A minibinder for a DUF1707 domain-containing protein

The surface we are looking at is a cluster of phenylalanine rings, held out on the loops of a DUF1707 domain-containing protein from Micromonosporaceae. A 65-residue minibinder covers them with two helices. All the structures and binding outcomes here come from computation, not measurement.

Here is the target: MNQPISDHDREQIAEQLQRACGDGRLTLEEFSIRVGAAYAAETGAELEKVTQDIAPAPIVGTSQPVERVVTVFSESKRRGRWRLRGALRTFTVFGTCELDLREALTDASVVEVTGSCWFGELKVIVPEGVEVELTGHTVFAARDLALAPVPRLPGTPAVHVKVGAWFANVSVRSRRSTTELLP

And here is the starting binder: SPEIQARVAELKNKTQALIAEIKREGKEYKRENLSPESPLGQELIEKILKIFRVSSELVKVAALQ

At the outset, the binder's first helix meets target Phe140, Phe167, Phe119, Phe94 and Phe73, and its second helix runs back across the same rings. We compare each variant with the parent sequence, meaning the best design so far.

We begin with I19V+L58V, which our model suggests hinders recognition of the target. In the parent, Ile19 on the first helix rests on target Phe119, and Leu58 on the second lies against target Phe140 and Phe167. Each valine is one carbon smaller and may fall short of the rings. The variant has no reliable docked position, so that explanation is an inference.

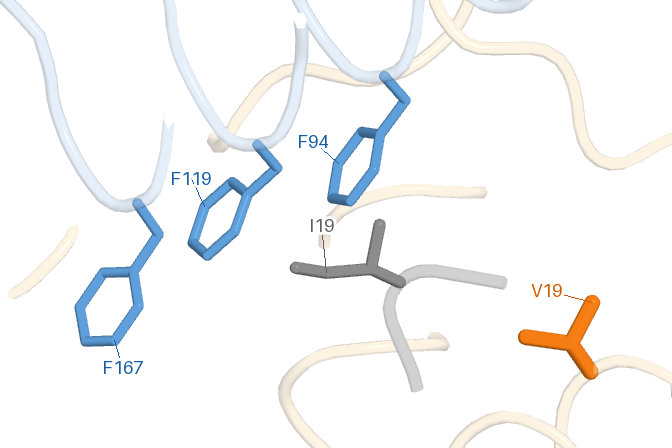
I19V on the parent's pose near target Phe94, Phe119 and Phe167, with the old side chain gray, the new one orange and target residues blue. These views use one predicted model apiece and draw its polar contacts as dashes; a bond that most other predictions lack is treated as absent in the text.

Next is G26Y+L58V, and predicted affinity worsens. Binder Gly26, in the first helix, only grazes target Phe73. Tyrosine offers a ring there, but may not have room, and Leu58 is again shortened. No dependable complex emerges to tell these effects apart.

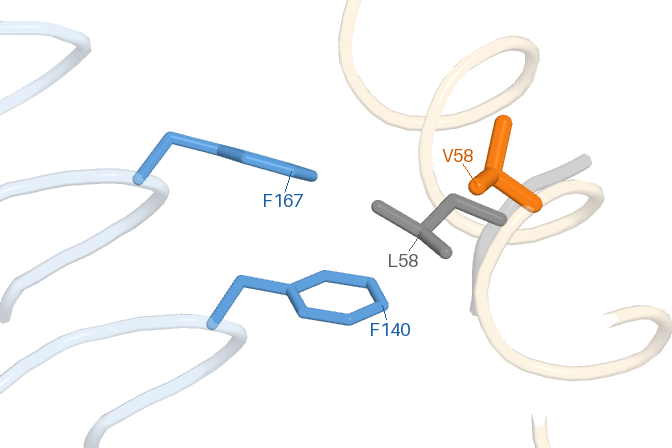
L58V beside target Phe140 and Phe167.

For G26K+I48V+A62E, the model expects binding to fall. Binder Gly26 and the second helix's Ile48 both brush target Phe73, while Ala62, near that helix's end, sits on target Phe140. The variant's placement is uncertain, but two new charges beside oily rings could be costly, since charged groups resist giving up their water.

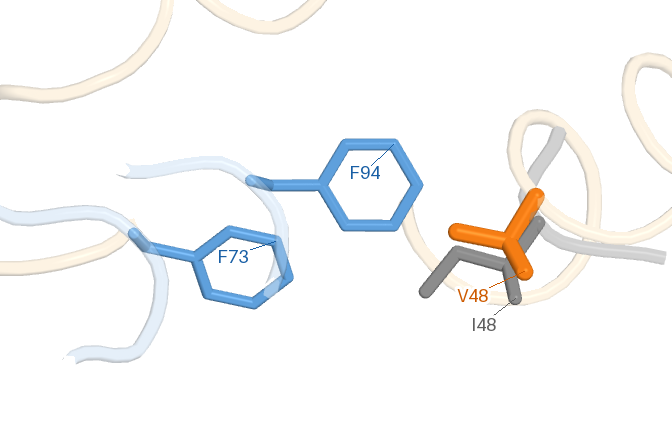
I48V on the parent's pose, with target Phe73 and Phe94.

K23I+G26E+K27V is predicted to be a weaker binder than the parent. All three mutations lie in the first helix, where Lys23 leans on target Phe94, and Gly26 and Lys27 skim target Phe73. Isoleucine and valine are stiffer than lysine, and glutamate brings a charge near a ring. With no convincing pose, we cannot say which matters.

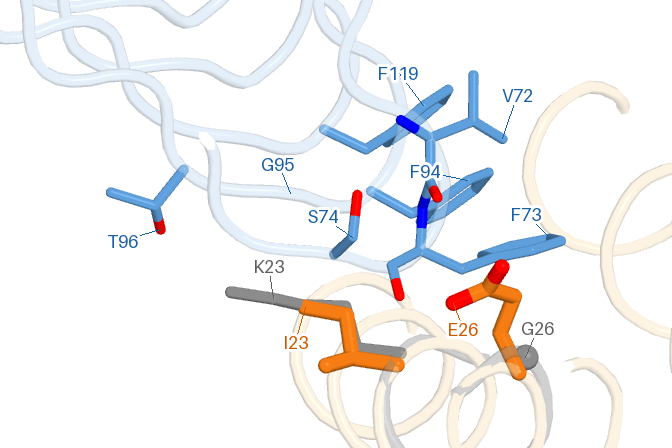
K23I+G26E on the parent's pose, around target Phe73, Phe94 and Phe119.

I51N+V59A+A62F probably impairs binding, by the model's account, and its docking is unresolved. In the parent's second helix, Ile51 bridges target Phe94 and Phe119, while Val59 and Ala62 share target Phe140. Asparagine makes a hydrophobic contact polar, alanine removes bulk, and phenylalanine may crowd the target's ring.

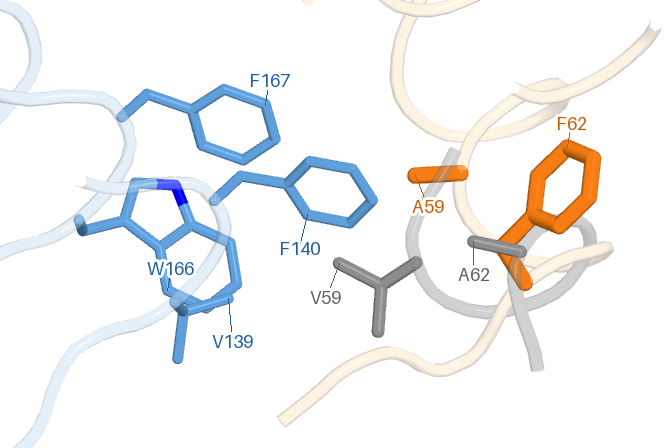
V59A+A62F on the parent's pose, near target Val139, Phe140 and Phe167.

After I22E+L58K, the binder is expected to hold the target more loosely than the parent does. Binder Ile22, in the first helix, touches target Phe73 and Phe94, and Leu58 touches target Phe140 and Phe167. The model cannot settle on a complex, plausibly because two hydrophobic bridges between rings have both become charged.

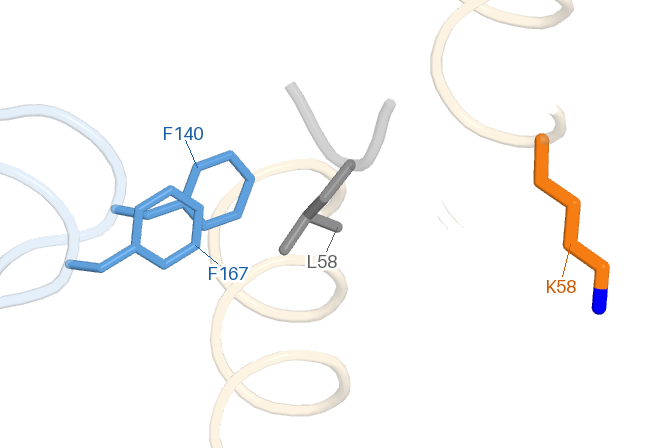
L58K on the parent's pose, with target Phe140 and Phe167.

Our model suggests that T15E+S55N hinders recognition. Binder Thr15 and Ser55, one on each helix, both contact target Phe167. The replacements are larger and strongly polar, which may suit an aromatic neighbour poorly, though there is no trustworthy pose to check.

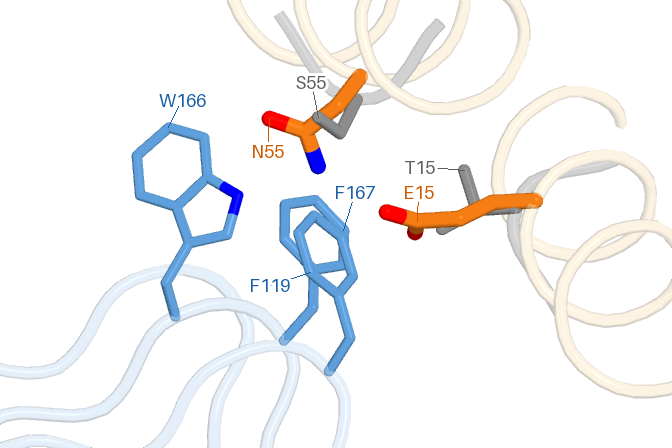
T15E+S55N on the parent's pose, near target Phe119, Trp166 and Phe167.

With T15I+S55Y+L58A, predicted affinity drops. The same two binder positions beside target Phe167 now become more hydrophobic, while Leu58 loses most of the side chain that reached target Phe140 and Phe167. No clear arrangement results. Tyrosine may be too big for serine's place, or the missing leucine may outweigh any gain.

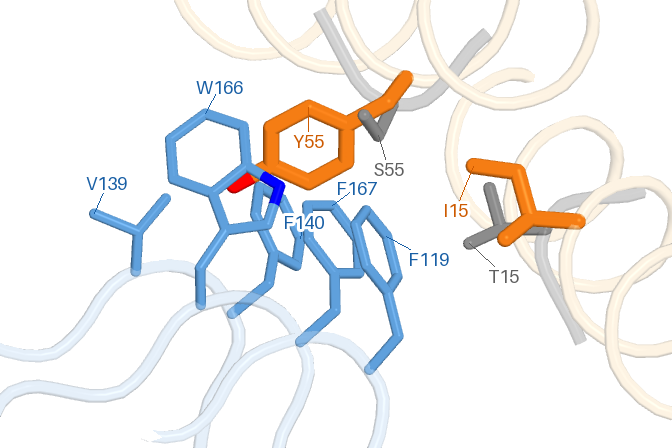
T15I+S55Y+L58A is represented here by T15I and S55Y on the parent's pose, near target Phe119, Phe140 and Phe167.

For S55Q+V59G, the model expects binding to fall, and it leaves the docking in doubt. Glutamine again enlarges binder position 55 beside target Phe167. Glycine removes the valine side chain that met target Phe140, and it also tends to loosen a helix.

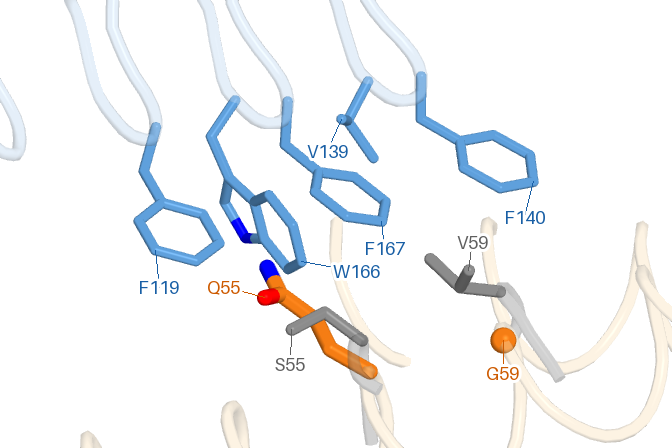
S55Q+V59G on the parent's pose, near target Phe119, Phe140 and Phe167.

E37R+S55A is predicted to be a much stronger binder than the parent. Glu37, in the loop between the binder's helices, had no lasting contact, whereas Arg37 hydrogen-bonds to the backbone of target Asp23. Ser55 touched target Phe167, and Ala55 touches both Phe119 and Phe167. Losing the hydroxyl plausibly lets a small, nonpolar group nestle between the rings.

The binder also shifts its pose and gains contacts with the target's helices: binder Tyr29 and Leu44 meet target Leu28, and binder Pro36 meets target Cys21. We cannot divide the credit between the two mutations. Both are carried forward in the new parent sequence.

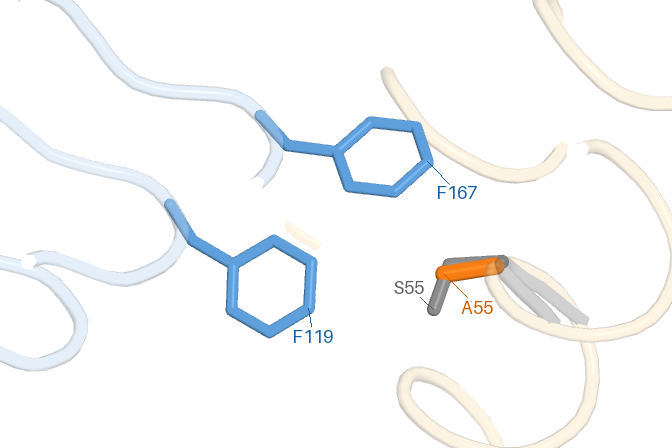
S55A with target Phe119 and Phe167, the earlier binder laid onto the new pose.

L49V+F52Y probably impairs binding severely, according to the model. In the new parent's second helix, Leu49 contacts target Ala14, Gln18, Phe31 and Val35, and Phe52 is surrounded by target Val35, Gly36, Tyr39, Trp118 and Phe119. These look like modest substitutions, yet no credible pose survives. Valine may leave a gap, and tyrosine's hydroxyl may find neither room nor a partner.

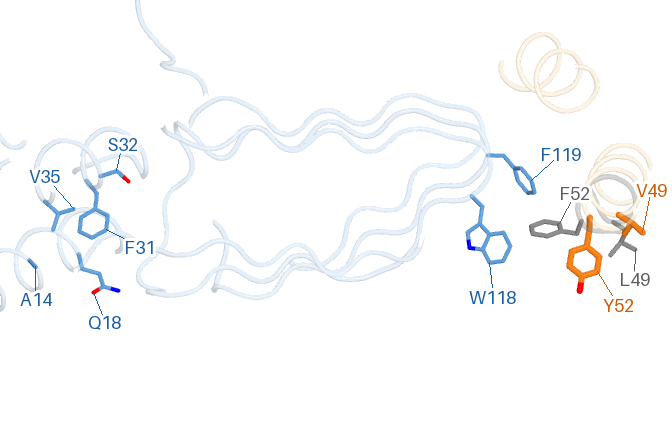
L49V+F52Y among target Gln18, Phe31, Val35, Trp118 and Phe119.

After R37K+I48F+S56D, the binder is expected to hold on far more loosely, with no well-defined position. Lysine keeps the charge of binder Arg37, but may not reproduce its hydrogen bond to target Asp23. Binder Ile48 is now enclosed by target Leu28, Phe31, Phe73 and Phe94, where a ring could be too bulky. Aspartate puts a charge where binder Ser56 lay against target Tyr39.

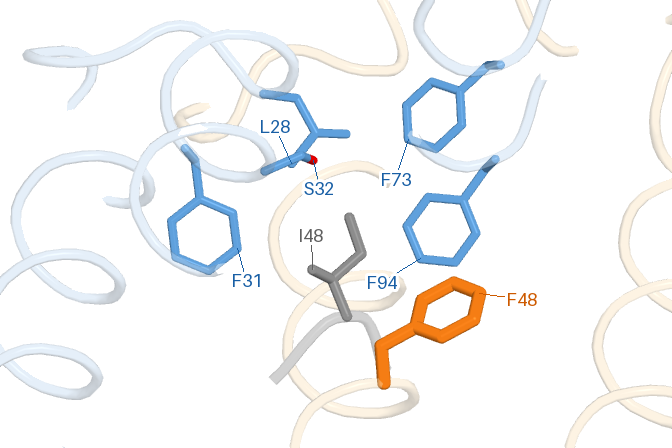
I48F on the parent's pose, among target Leu28, Phe31, Phe73 and Phe94.

Our model suggests that T15K+I19Q+K23A enhances recognition. Along the binder's first helix, Thr15 reached target Phe167, and Lys15 reaches Phe119 as well. Gln19 keeps isoleucine's contact with target Phe119, while Ala23 gives up lysine's contact with target Phe94. Long side chains can lay their carbons along a ring and leave their polar tips in water, which may be what happens at 15 and 19. All three replacements also suit a helix. None is tested alone, and together they become the parent sequence.

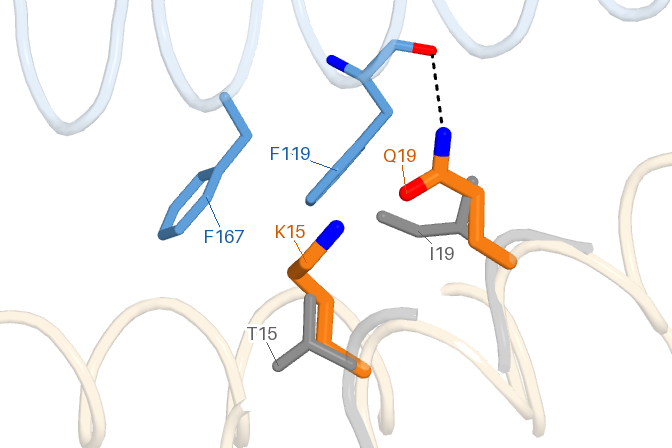
T15K+I19Q beside target Phe119 and Phe167.

Now take I22K+R37F+V59A, where predicted affinity worsens sharply and the pose becomes unreliable. Lysine puts a charge in place of binder Ile22, against target Phe73 and Phe94. Phenylalanine's side chain cannot make Arg37's hydrogen bond to target Asp23. Alanine trims binder Val59, which in this parent contacts target Val139, Phe140 and Phe167. Any of these could contribute.

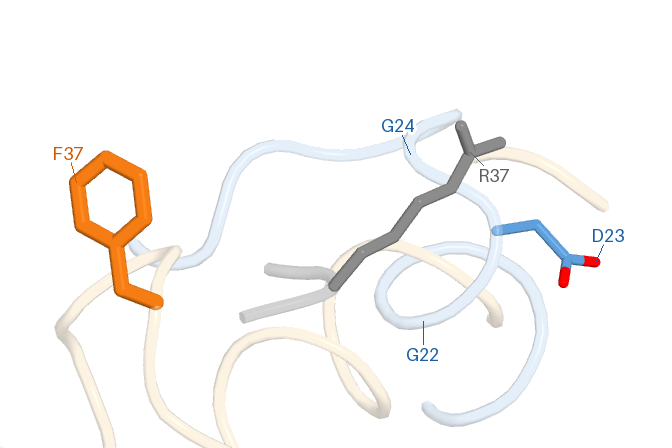
R37F on the parent's pose, beside target Gly22, Asp23 and Gly24.

For E46R+A62S, the model expects binding to hold about level. Glu46, on the binder's second helix, only brushes target Gln18, and Arg46 has no persistent partner, so this charge reversal appears peripheral. Binder Ser62 is nearly alanine's size and keeps the contact with target Phe140. The parent stays as it is.

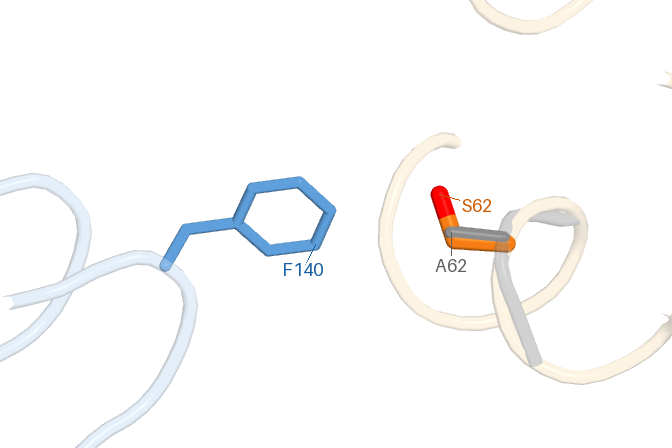
A62S against target Phe140.

Q19A+K30L is predicted to be a much weaker binder than the parent. In the first helix, Gln19 lies on target Phe119 and Lys30 on target Phe73. Alanine may be too short at 19, as valine may have been earlier, and leucine lacks lysine's reach and charged tip. The variant cannot be placed with confidence, so the contacts do not explain why the loss is so large.

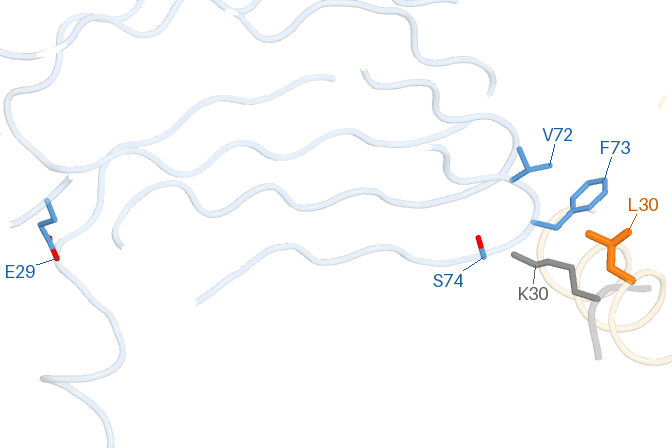
K30L near target Glu29, Val72, Phe73 and Ser74.

Q5E+A62S probably makes little difference to binding in the model. Position 5, early in the binder's first helix, has no regular contact as either glutamine or glutamate. Binder Ser62 once more meets target Phe140, so a small polar residue seems tolerated there. Neither mutation is kept.

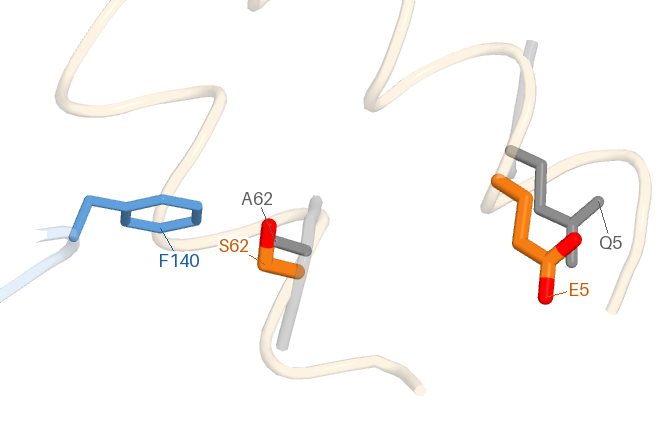
Q5E+A62S, with target Phe140 drawn.

The best design, then, is the starting binder with T15K+I19Q+K23A+E37R+S55A. It is predicted to bind far better than the start, and its modelled interface is confident.

Here is its sequence: SPEIQARVAELKNKKQALQAEIAREGKEYKRENLSPRSPLGQELIEKILKIFRVASELVKVAALQ

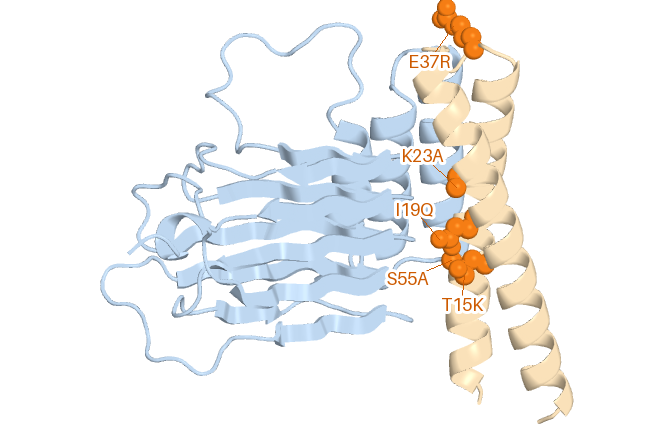
The whole final complex, with the target pale blue, the binder pale orange and side chains that differ from the start as orange spheres.

So what does this target want? Mutations always came in groups, so the lessons for single positions are inferences. The predictions favor a closely fitted hydrophobic face on the binder's second helix. Ile45, Ile48 and Leu49 gather around target Phe31, and Phe52 fills the site beside target Tyr39 and Trp118. Ile51 bridges target Phe94 and Phe119, and Leu58 and Val59 cover target Phe140 and Phe167. They favor small residues at binder positions 55 and 62: alanine at the first, alanine or serine at the second.

On the binder's first helix, they favor hydrophobic Ile22 against target Phe73 and Phe94, with long, polar-tipped side chains at 15, 19 and 30. In the loop they favor Arg37, reaching the backbone of target Asp23. The final model also has salt bridges from binder Arg53 to target Glu11 and from binder Lys60 to target Asp7, though no variant probes them.

What the predictions disfavor is shortening binder residues 19, 49, 58 or 59, putting charge at 22 or 58, and adding bulk at 26, 48, 52, 55 or 62. They favor covering the target's rings with side chains of a matching size, while leaving charged tips within reach of water or a polar partner.